The target is the plasmid pRiA4b Orf3-like domain-containing protein from Eubacteriales.

Target sequence: MAQKIKGKCKYCAKEYTYSYMSRHLAACKERCAAEAGAGAKKSGYYELAIYPRYGREHWLFVEISEKATLEDLDIFLRDIWLECCGHLSAFEIEGISYDSDPETDDFWGEPSENMRHKLSTVLREGMTFRYEYDFGSTTELMITVVNYSKKALKKEKLTLLSRNNPHEYLCSECGKKPAAVICMECLYEFLNEVFLCEDCAKTHACDEEMRLNVCNSPRMGVCGYGGSIKYPDQFVPDAQTT

Starting minibinder: GYNMEDLFKAFGYENKQFTNNTLERLRRRAEKGQPMTDKQRQAYEKFQAMEAGEGTEEDLQFLLEILRRIKQ

Here is the predicted structure of the unmutated complex.
């Protein structure tokens, strides 16, 4: 029986599915200990669950300062999951569009909102809102504000708390080795999803320039997305860095 | 006919991202069924012709005029 993908908790390294991770993060003893001994000044933080609109095969839990902006969140999402060609993006929160590059000329009509809004002015605990990257080949995400709390002021505006483990795809040709790339020529020309390990990629007949990296992102195989430079596919918890 | 590469060359390669962003905005409006002005609809149709490699000289000049205006 297939099981849902798990991810590791930053603080204790234990693995949970998406459904259990939020409950675990609220009760994790290692998290409590890390946050209880912190400095005197307090600040507000949102805990966000981030996932594709249609599915839970990829998911993130992040903590972000209430003083951060929508732009800070946009940059993070681009860095970990999305950035390929500098496409436009937008948040939609309670019917309002907050755009990465708002329209300003009369050609476009009325101007849209920018992303320089602090999260404290637009978010509330319990809400779910939308995000889009690339208006041509759209990656659409949902973001749920799981929790808001005041805690000791942290140096980082944003902390990655958990991420689903990388999915493993077997090579479509040999059936034995993990795939390194997807052949986009096979997908575009023949509607055939072909994963290739390094060895089979060397002998595959299609154009070598038509390959995209297998990566831990809902944008895998889309446009020119090749993976994240800043965030390795496998999240490494604090407990495993010692 | 003219294609997107011809448009990038004519408006300037340094503006390639701006040109692509303009097309993305038009596509979003068209695909979401949002109201479009006559100029917006014309621009989108001409971009689609350029994507297909079927742009006319008139299509190219129309798009250049729009892009120059918006870029200001």
């Amino acid at each position: 029986m297939a099981q849902k993908i798990k991810g590791k908790c930053k603080y204790c390294a234990k693995e949970y599915t998406y459904s259990y991770m939020s409950r675990h993060l609220a009760a994790c003893k290692e998290r409590c200990a890390a946050e209880a001994g912190a400095g005197a000044k307090k600040s507000g933080y949102y805990e966000l669950a981030i996932y594709p609109r249609y599915g839970r095969e990829h998911w993130l839990f992040v903590e972000i300062s209430e003083k951060a902006t929508l732009e800070d969140l946009d940059i993070f999402l681009r860095d970990i999951w999305l950035e390929c060609c500098g496409h436009l993006s937008a948040f939609e929160i309670e019917g309002i569009s907050y755009d990465s590059d708002p329209e300003t000329d009369d050609f476009w009509g009325e101007p849209s909102e920018n992303m320089r809004h602090k999260l404290s002015t637009v978010l509330r605990e319990g809400m779910t809102f939308r995000y889009e990257y690339d208006f041509g080949s759209t990656t659409e995400l949902m973001i749920t504000v799981v929790n808001y709390s005041k805690k000791a002021l942290k140096k980082e505006k944003l902390t990655l708390l958990s991420r689903n483990n990388p999915h493993e795809y077997l090579c479509s040709e040999c059936g034995k080795k993990p795939a390194a790339v997807i052949c986009m020529e096979c997908l575009y020309e023949f509607l055939n999803e072909v994963f290739l390990c390094e060895d089979c990629a060397k002998t595959h007949a299609c154009d070598e320039e038509m390959r995209l990296n297998v990566c831990n992102s809902p944008r895998m195989g889309v446009c020119g997305y090749g993976g994240s430079i800043k965030y390795p596919d496998q999240f490494v918890p604090d407990a495993q860095t010692t | 006919g003219y294609n997107m590469e011809d448009l990038f060359k004519a408006f300037g390669y340094e503006n390639k991202q701006f040109t692509n962003n303009t097309l993305e905005r038009l596509r979003r409006r068209a695909e979401k069924g949002q109201p479009m002005t006559d100029k917006q609809r014309q621009a989108y149709e001409k971009f689609q012709a350029m994507e297909a490699g079927e742009g006319t000289e008139e299509d190219l000049q129309f798009l250049l005029e729009i892009l120059r205006r918006i870029k200001q």

All structures and binding changes here are computed, not measured, and reflect how a model judges each variant's interface.

We begin with R25->W in the binder, which is predicted to diminish binding sharply. In the starting design, our first parent, this helix 2 arginine forms a salt bridge with the target's D101, hydrogen-bonds to its backbone, and lies against L88, E103 and W108. With tryptophan, the model cannot place the binder reliably. A bulky, neutral ring probably suits this acidic spot poorly.

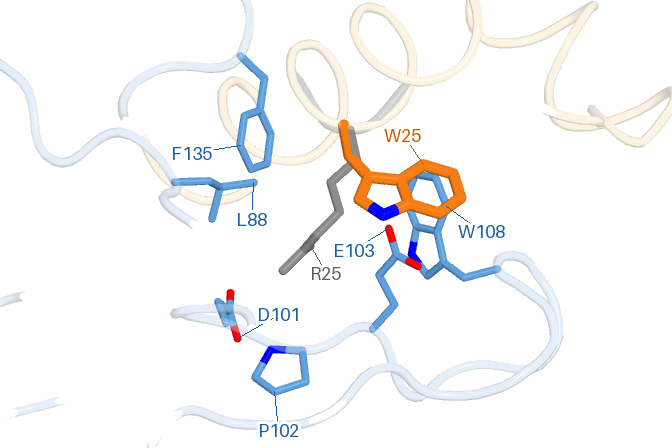
R25->W laid onto the parent's pose near target L88, D101, E103 and W108, with the old side chain gray, the new one orange and target residues blue. Only one of the repeated predictions is pictured each time, with dashes for its possible hydrogen bonds; the text goes by what most predictions agree on, which may be fewer bonds.

Next, Q17->I underperforms in silico. The parent's glutamine, also on helix 2, hydrogen-bonds to the backbone of target G86. An isoleucine side chain cannot make that bond, which may be why the variant's pose is uncertain.

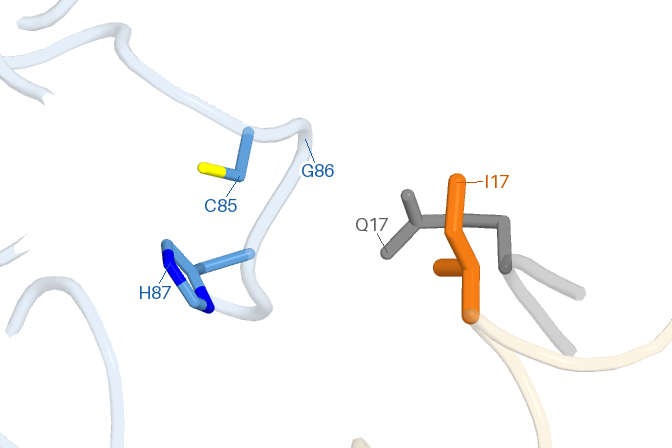
Q17->I beside target C85, G86 and H87.

The pair E24->H/R29->K leaves predicted binding about the same. The binder's E24 hydrogen-bonds to target H87 and the backbone of L88 and F135, while histidine just rests against F135 and G136. Lysine at 29 still touches target W108 but loses the salt bridge to E103. New contacts, including a bridge from binder K32 to target E92, may compensate, as may removing a negative charge near target D134. We keep the parent.

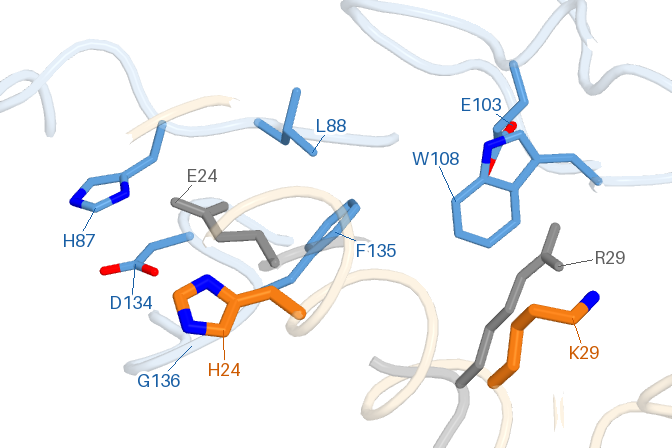
E24->H/R29->K among target H87, L88, E103, W108, D134 and F135.

R28->N is expected to hurt. This helix 2 arginine pairs with target E132 and leans on F135. Asparagine, short and neutral, presumably cannot replace either interaction, though there is no dependable pose to check.

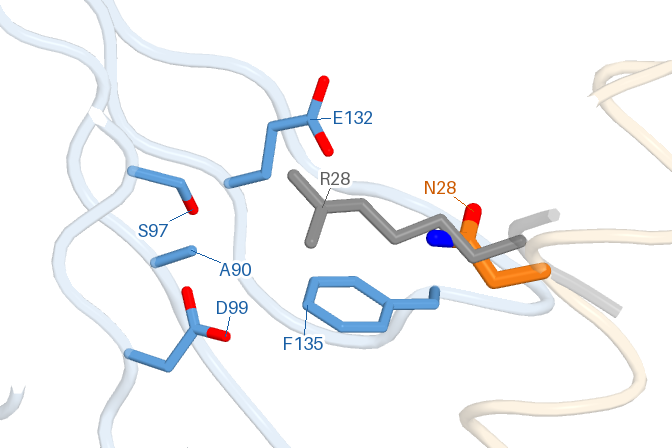
R28->N with target S97, D99, E132 and F135.

N21->F/R28->N comes out far behind in the prediction, again without a settled pose. Since R28->N alone costs less, the phenylalanine probably adds to the damage. The binder's N21 sits against target L88, where a large ring may not fit.

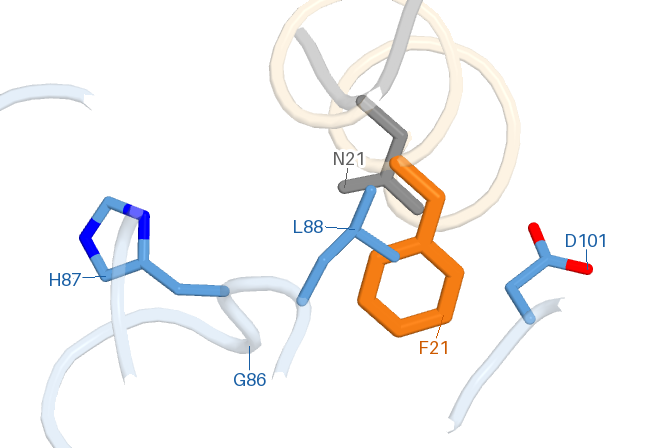
N21->F near target G86, H87, L88 and D101.

Now take E31->R, which is predicted to boost binding greatly. The parent's glutamate on helix 2 only grazes target F135, whereas arginine forms a salt bridge with E132. The binder's K32 also gains a bridge to target E92, although its L26 slips off target F107. Swapping a negative charge for a positive one plausibly suits this acidic surface. This variant becomes the parent.

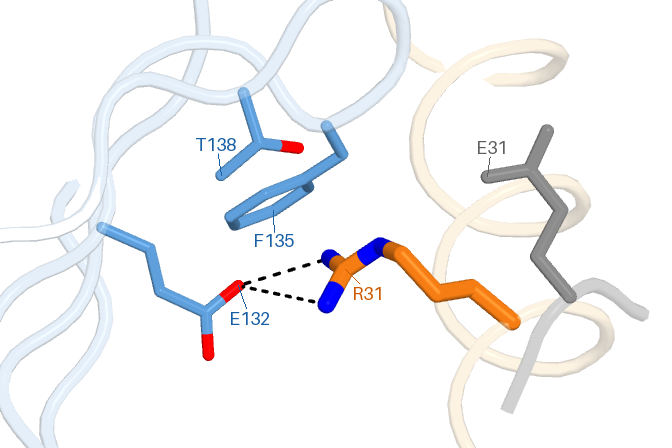
E31->R beside target E132, F135 and T138.

K39->A, on helix 3, makes no appreciable difference in silico. Alanine touches target F107 as lysine does, suggesting that this contact needs neither length nor charge. The parent stays.

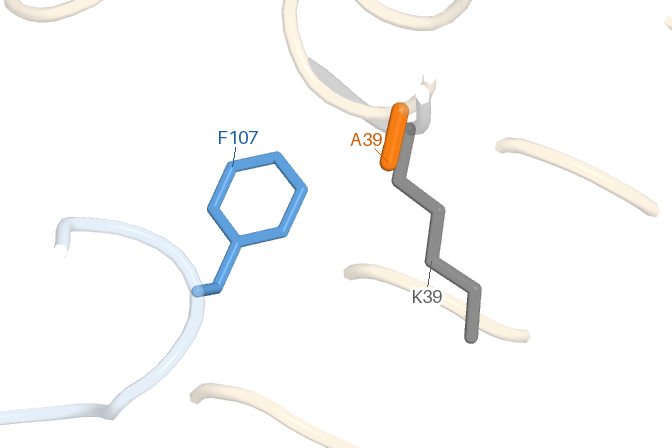
K39->A next to target F107.

With Q40->Y/I66->V, the complex is predicted to be strongly destabilized. In the parent, Q40 on helix 3 and I66 on helix 4 both press against target F107, and Q40 hydrogen-bonds to its backbone. Tyrosine may crowd the site, or valine may leave a gap. The variant has no reliable pose, and we cannot separate the replacements.

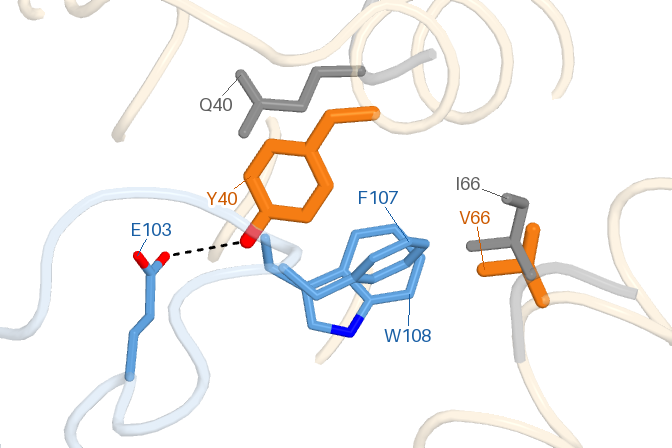
Q40->Y/I66->V around target E103, F107 and W108.

E24->R/R25->F underperforms badly in silico, and its placement is uncertain. It removes both the glutamate that hydrogen-bonds to target H87, L88 and F135 and the positive charge that pairs with target D101. Either loss could contribute.

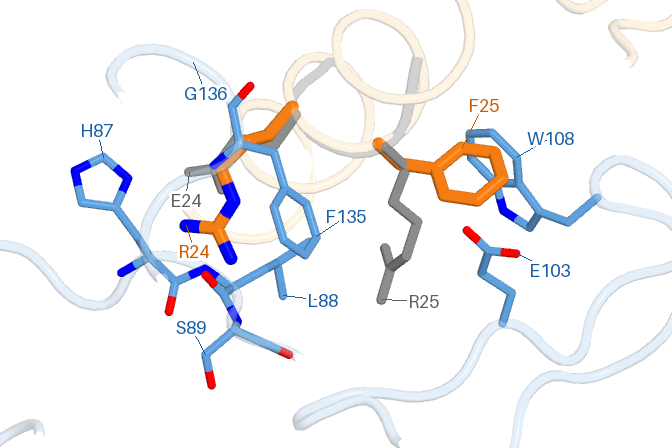
E24->R/R25->F laid onto the parent's pose near target H87, L88, E103, W108 and F135.

R28->H is predicted to diminish binding. In this parent, R28 forms a salt bridge with target D99 and a hydrogen bond with S97. Histidine stays against target F135 but bonds to E132 instead, while the binder's R31 leaves E132 for the backbone of F135 and G136. As with asparagine, the likely problem is lost reach and charge.

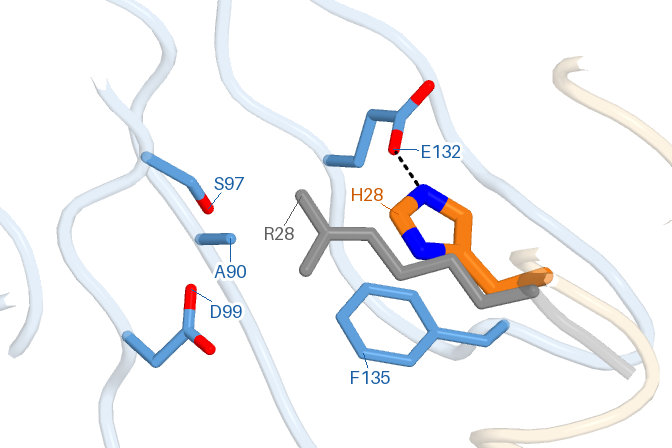
R28->H with target S97, D99, E132 and F135.

T22->L/R28->Y is expected to hurt a great deal, and the model finds no convincing way to dock it. Tyrosine cannot keep the salt bridge to target D99, and leucine adds bulk where the binder's T22 meets target W108. We cannot tell how the cost is shared.

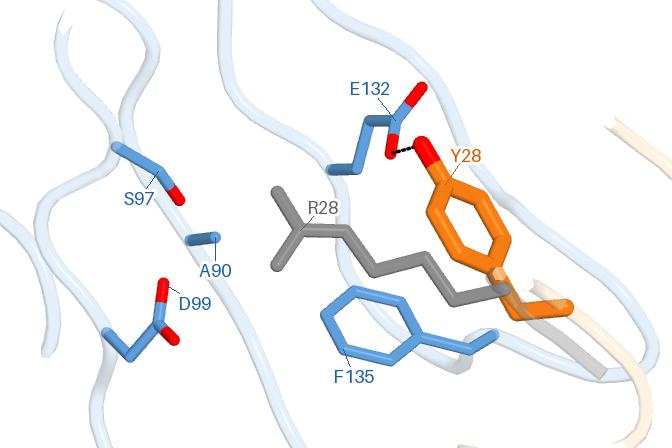
R28->Y near target S97, D99, E132 and F135.

On helix 4, I70->W falls far behind in the prediction. Isoleucine nestles against target D105, F107 and W108. Tryptophan keeps the aromatic neighbors but loses D105, and the binder's I66 comes away from F107. The larger ring seems to disturb a close fit, despite new contacts from binder N21 and Q40.

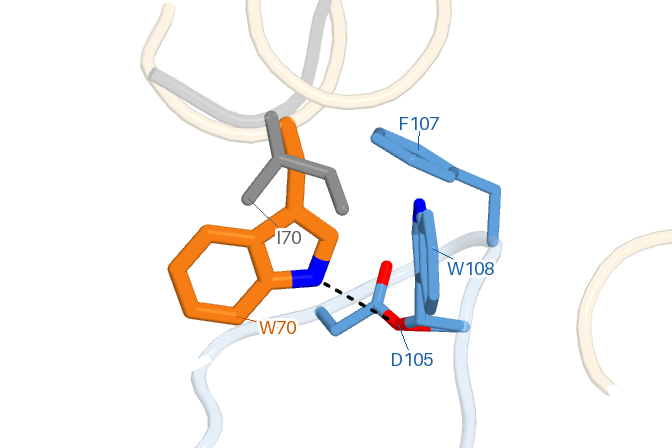
I70->W against target D105, F107 and W108.

G1->M comes out level with the parent in the prediction and is not kept. Neither residue makes lasting contact with the target from the binder's N-terminus.

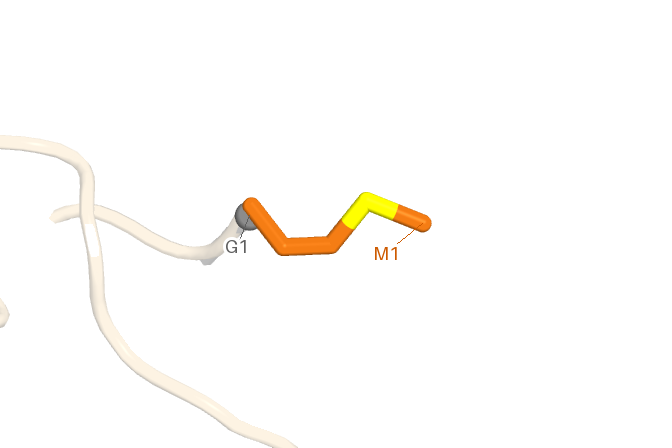
G1->M, with no target residue close enough to draw.

R25->K outperforms the parent in silico. Lysine preserves the salt bridge and backbone hydrogen bond to target D101, along with the contacts to L88, E103 and W108. It also settles against D101 itself, and the binder's N21 gains a hydrogen bond to that aspartate. A slimmer positive side chain apparently fits better here, and we carry it forward.

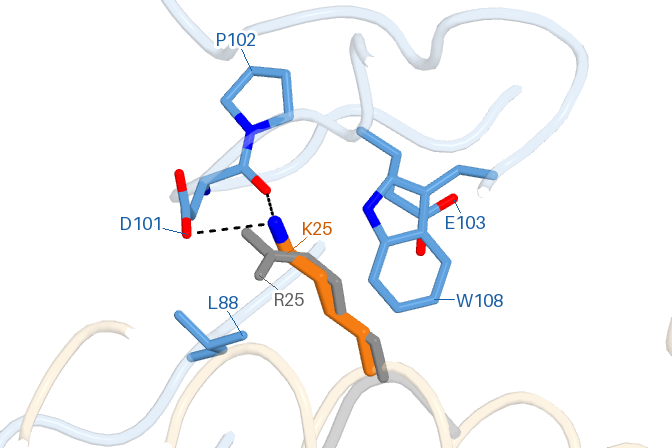
R25->K among target L88, D101, P102, E103 and W108.

The charge reversals E24->R/K32->E are predicted to destabilize the complex severely. Each makes a salt bridge, R24 with target E132 and E32 with target R130. But E24's hydrogen bonds disappear, as do K32's bridges to target E92 and E132. Further along, binder Q17 and N21 lose their bonds to target G86 and D101. The new pairs seem a poor trade for that network, though neither replacement is tested alone.

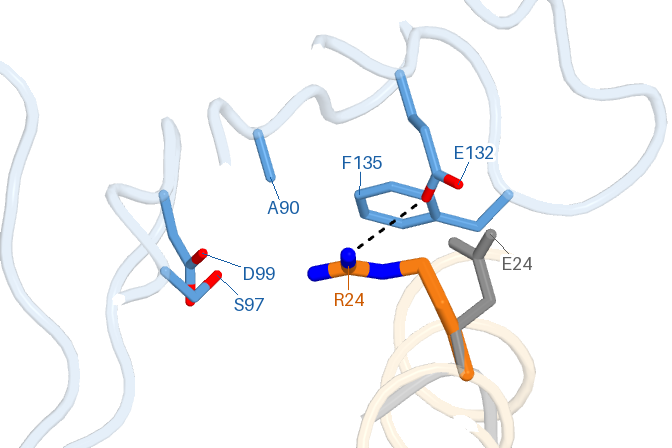
E24->R, with the parent laid onto the new pose, near target S97, D99, E132 and F135.

R29->H/K39->A is expected to help, and both replacements are kept. On helix 2, histidine trades arginine's salt bridge with target E103 for a hydrogen bond and close contact, and it stays against W108 without bonding to its backbone. Alanine still touches target F107, while binder K32 loses its bridge to target E132. K39->A was neutral on an earlier parent, which points toward histidine or the combination, but the contacts do not clearly explain the gain.

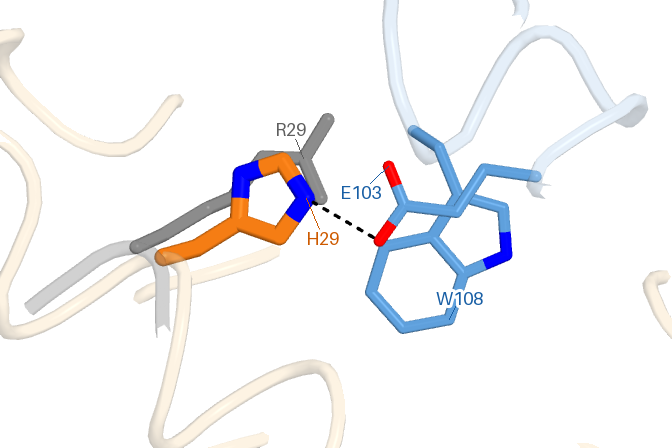
R29->H beside target E103 and W108.

That variant is the best overall. It carries R25->K/R29->H/E31->R/K39->A, has a confidently modelled interface, and comes out far ahead of the start in the prediction.

Final sequence: GYNMEDLFKAFGYENKQFTNNTLEKLRRHARKGQPMTDAQRQAYEKFQAMEAGEGTEEDLQFLLEILRRIKQ

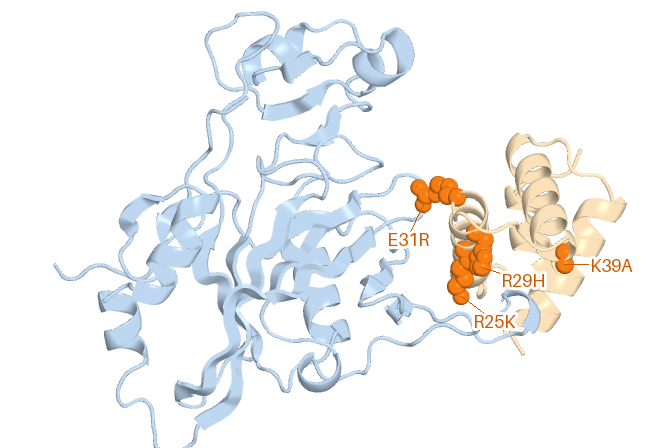
The final complex, with the target pale blue, the binder pale orange and side chains that differ from the start as orange spheres.

So what does this target want? The predictions favor a helix 2 that presents positive charge to its acidic surface: lysine at binder position 25 for target D101, arginine at 28 for target D99 and S97, and arginine at 31. That last residue pairs with target E132 when introduced but bonds to T138 and the F135 backbone in the final model, so its benefit may not depend on one partner. On the same helix, the favored design keeps Q17, N21 and E24 for hydrogen bonds to the target's loops, with histidine at 29 against target E103 and W108.

Around the target's aromatic F107 and W108, the predictions favor a close fit from binder T22, L26, Q40, I66 and I70, with R69 bridging to target D105 and alanine sufficing at 39. They argue against large rings at binder positions 25 and 70, and probably 21, against isoleucine at 17, against shorter, neutral residues at 28, and against reversing the charges at 24 and 32 together.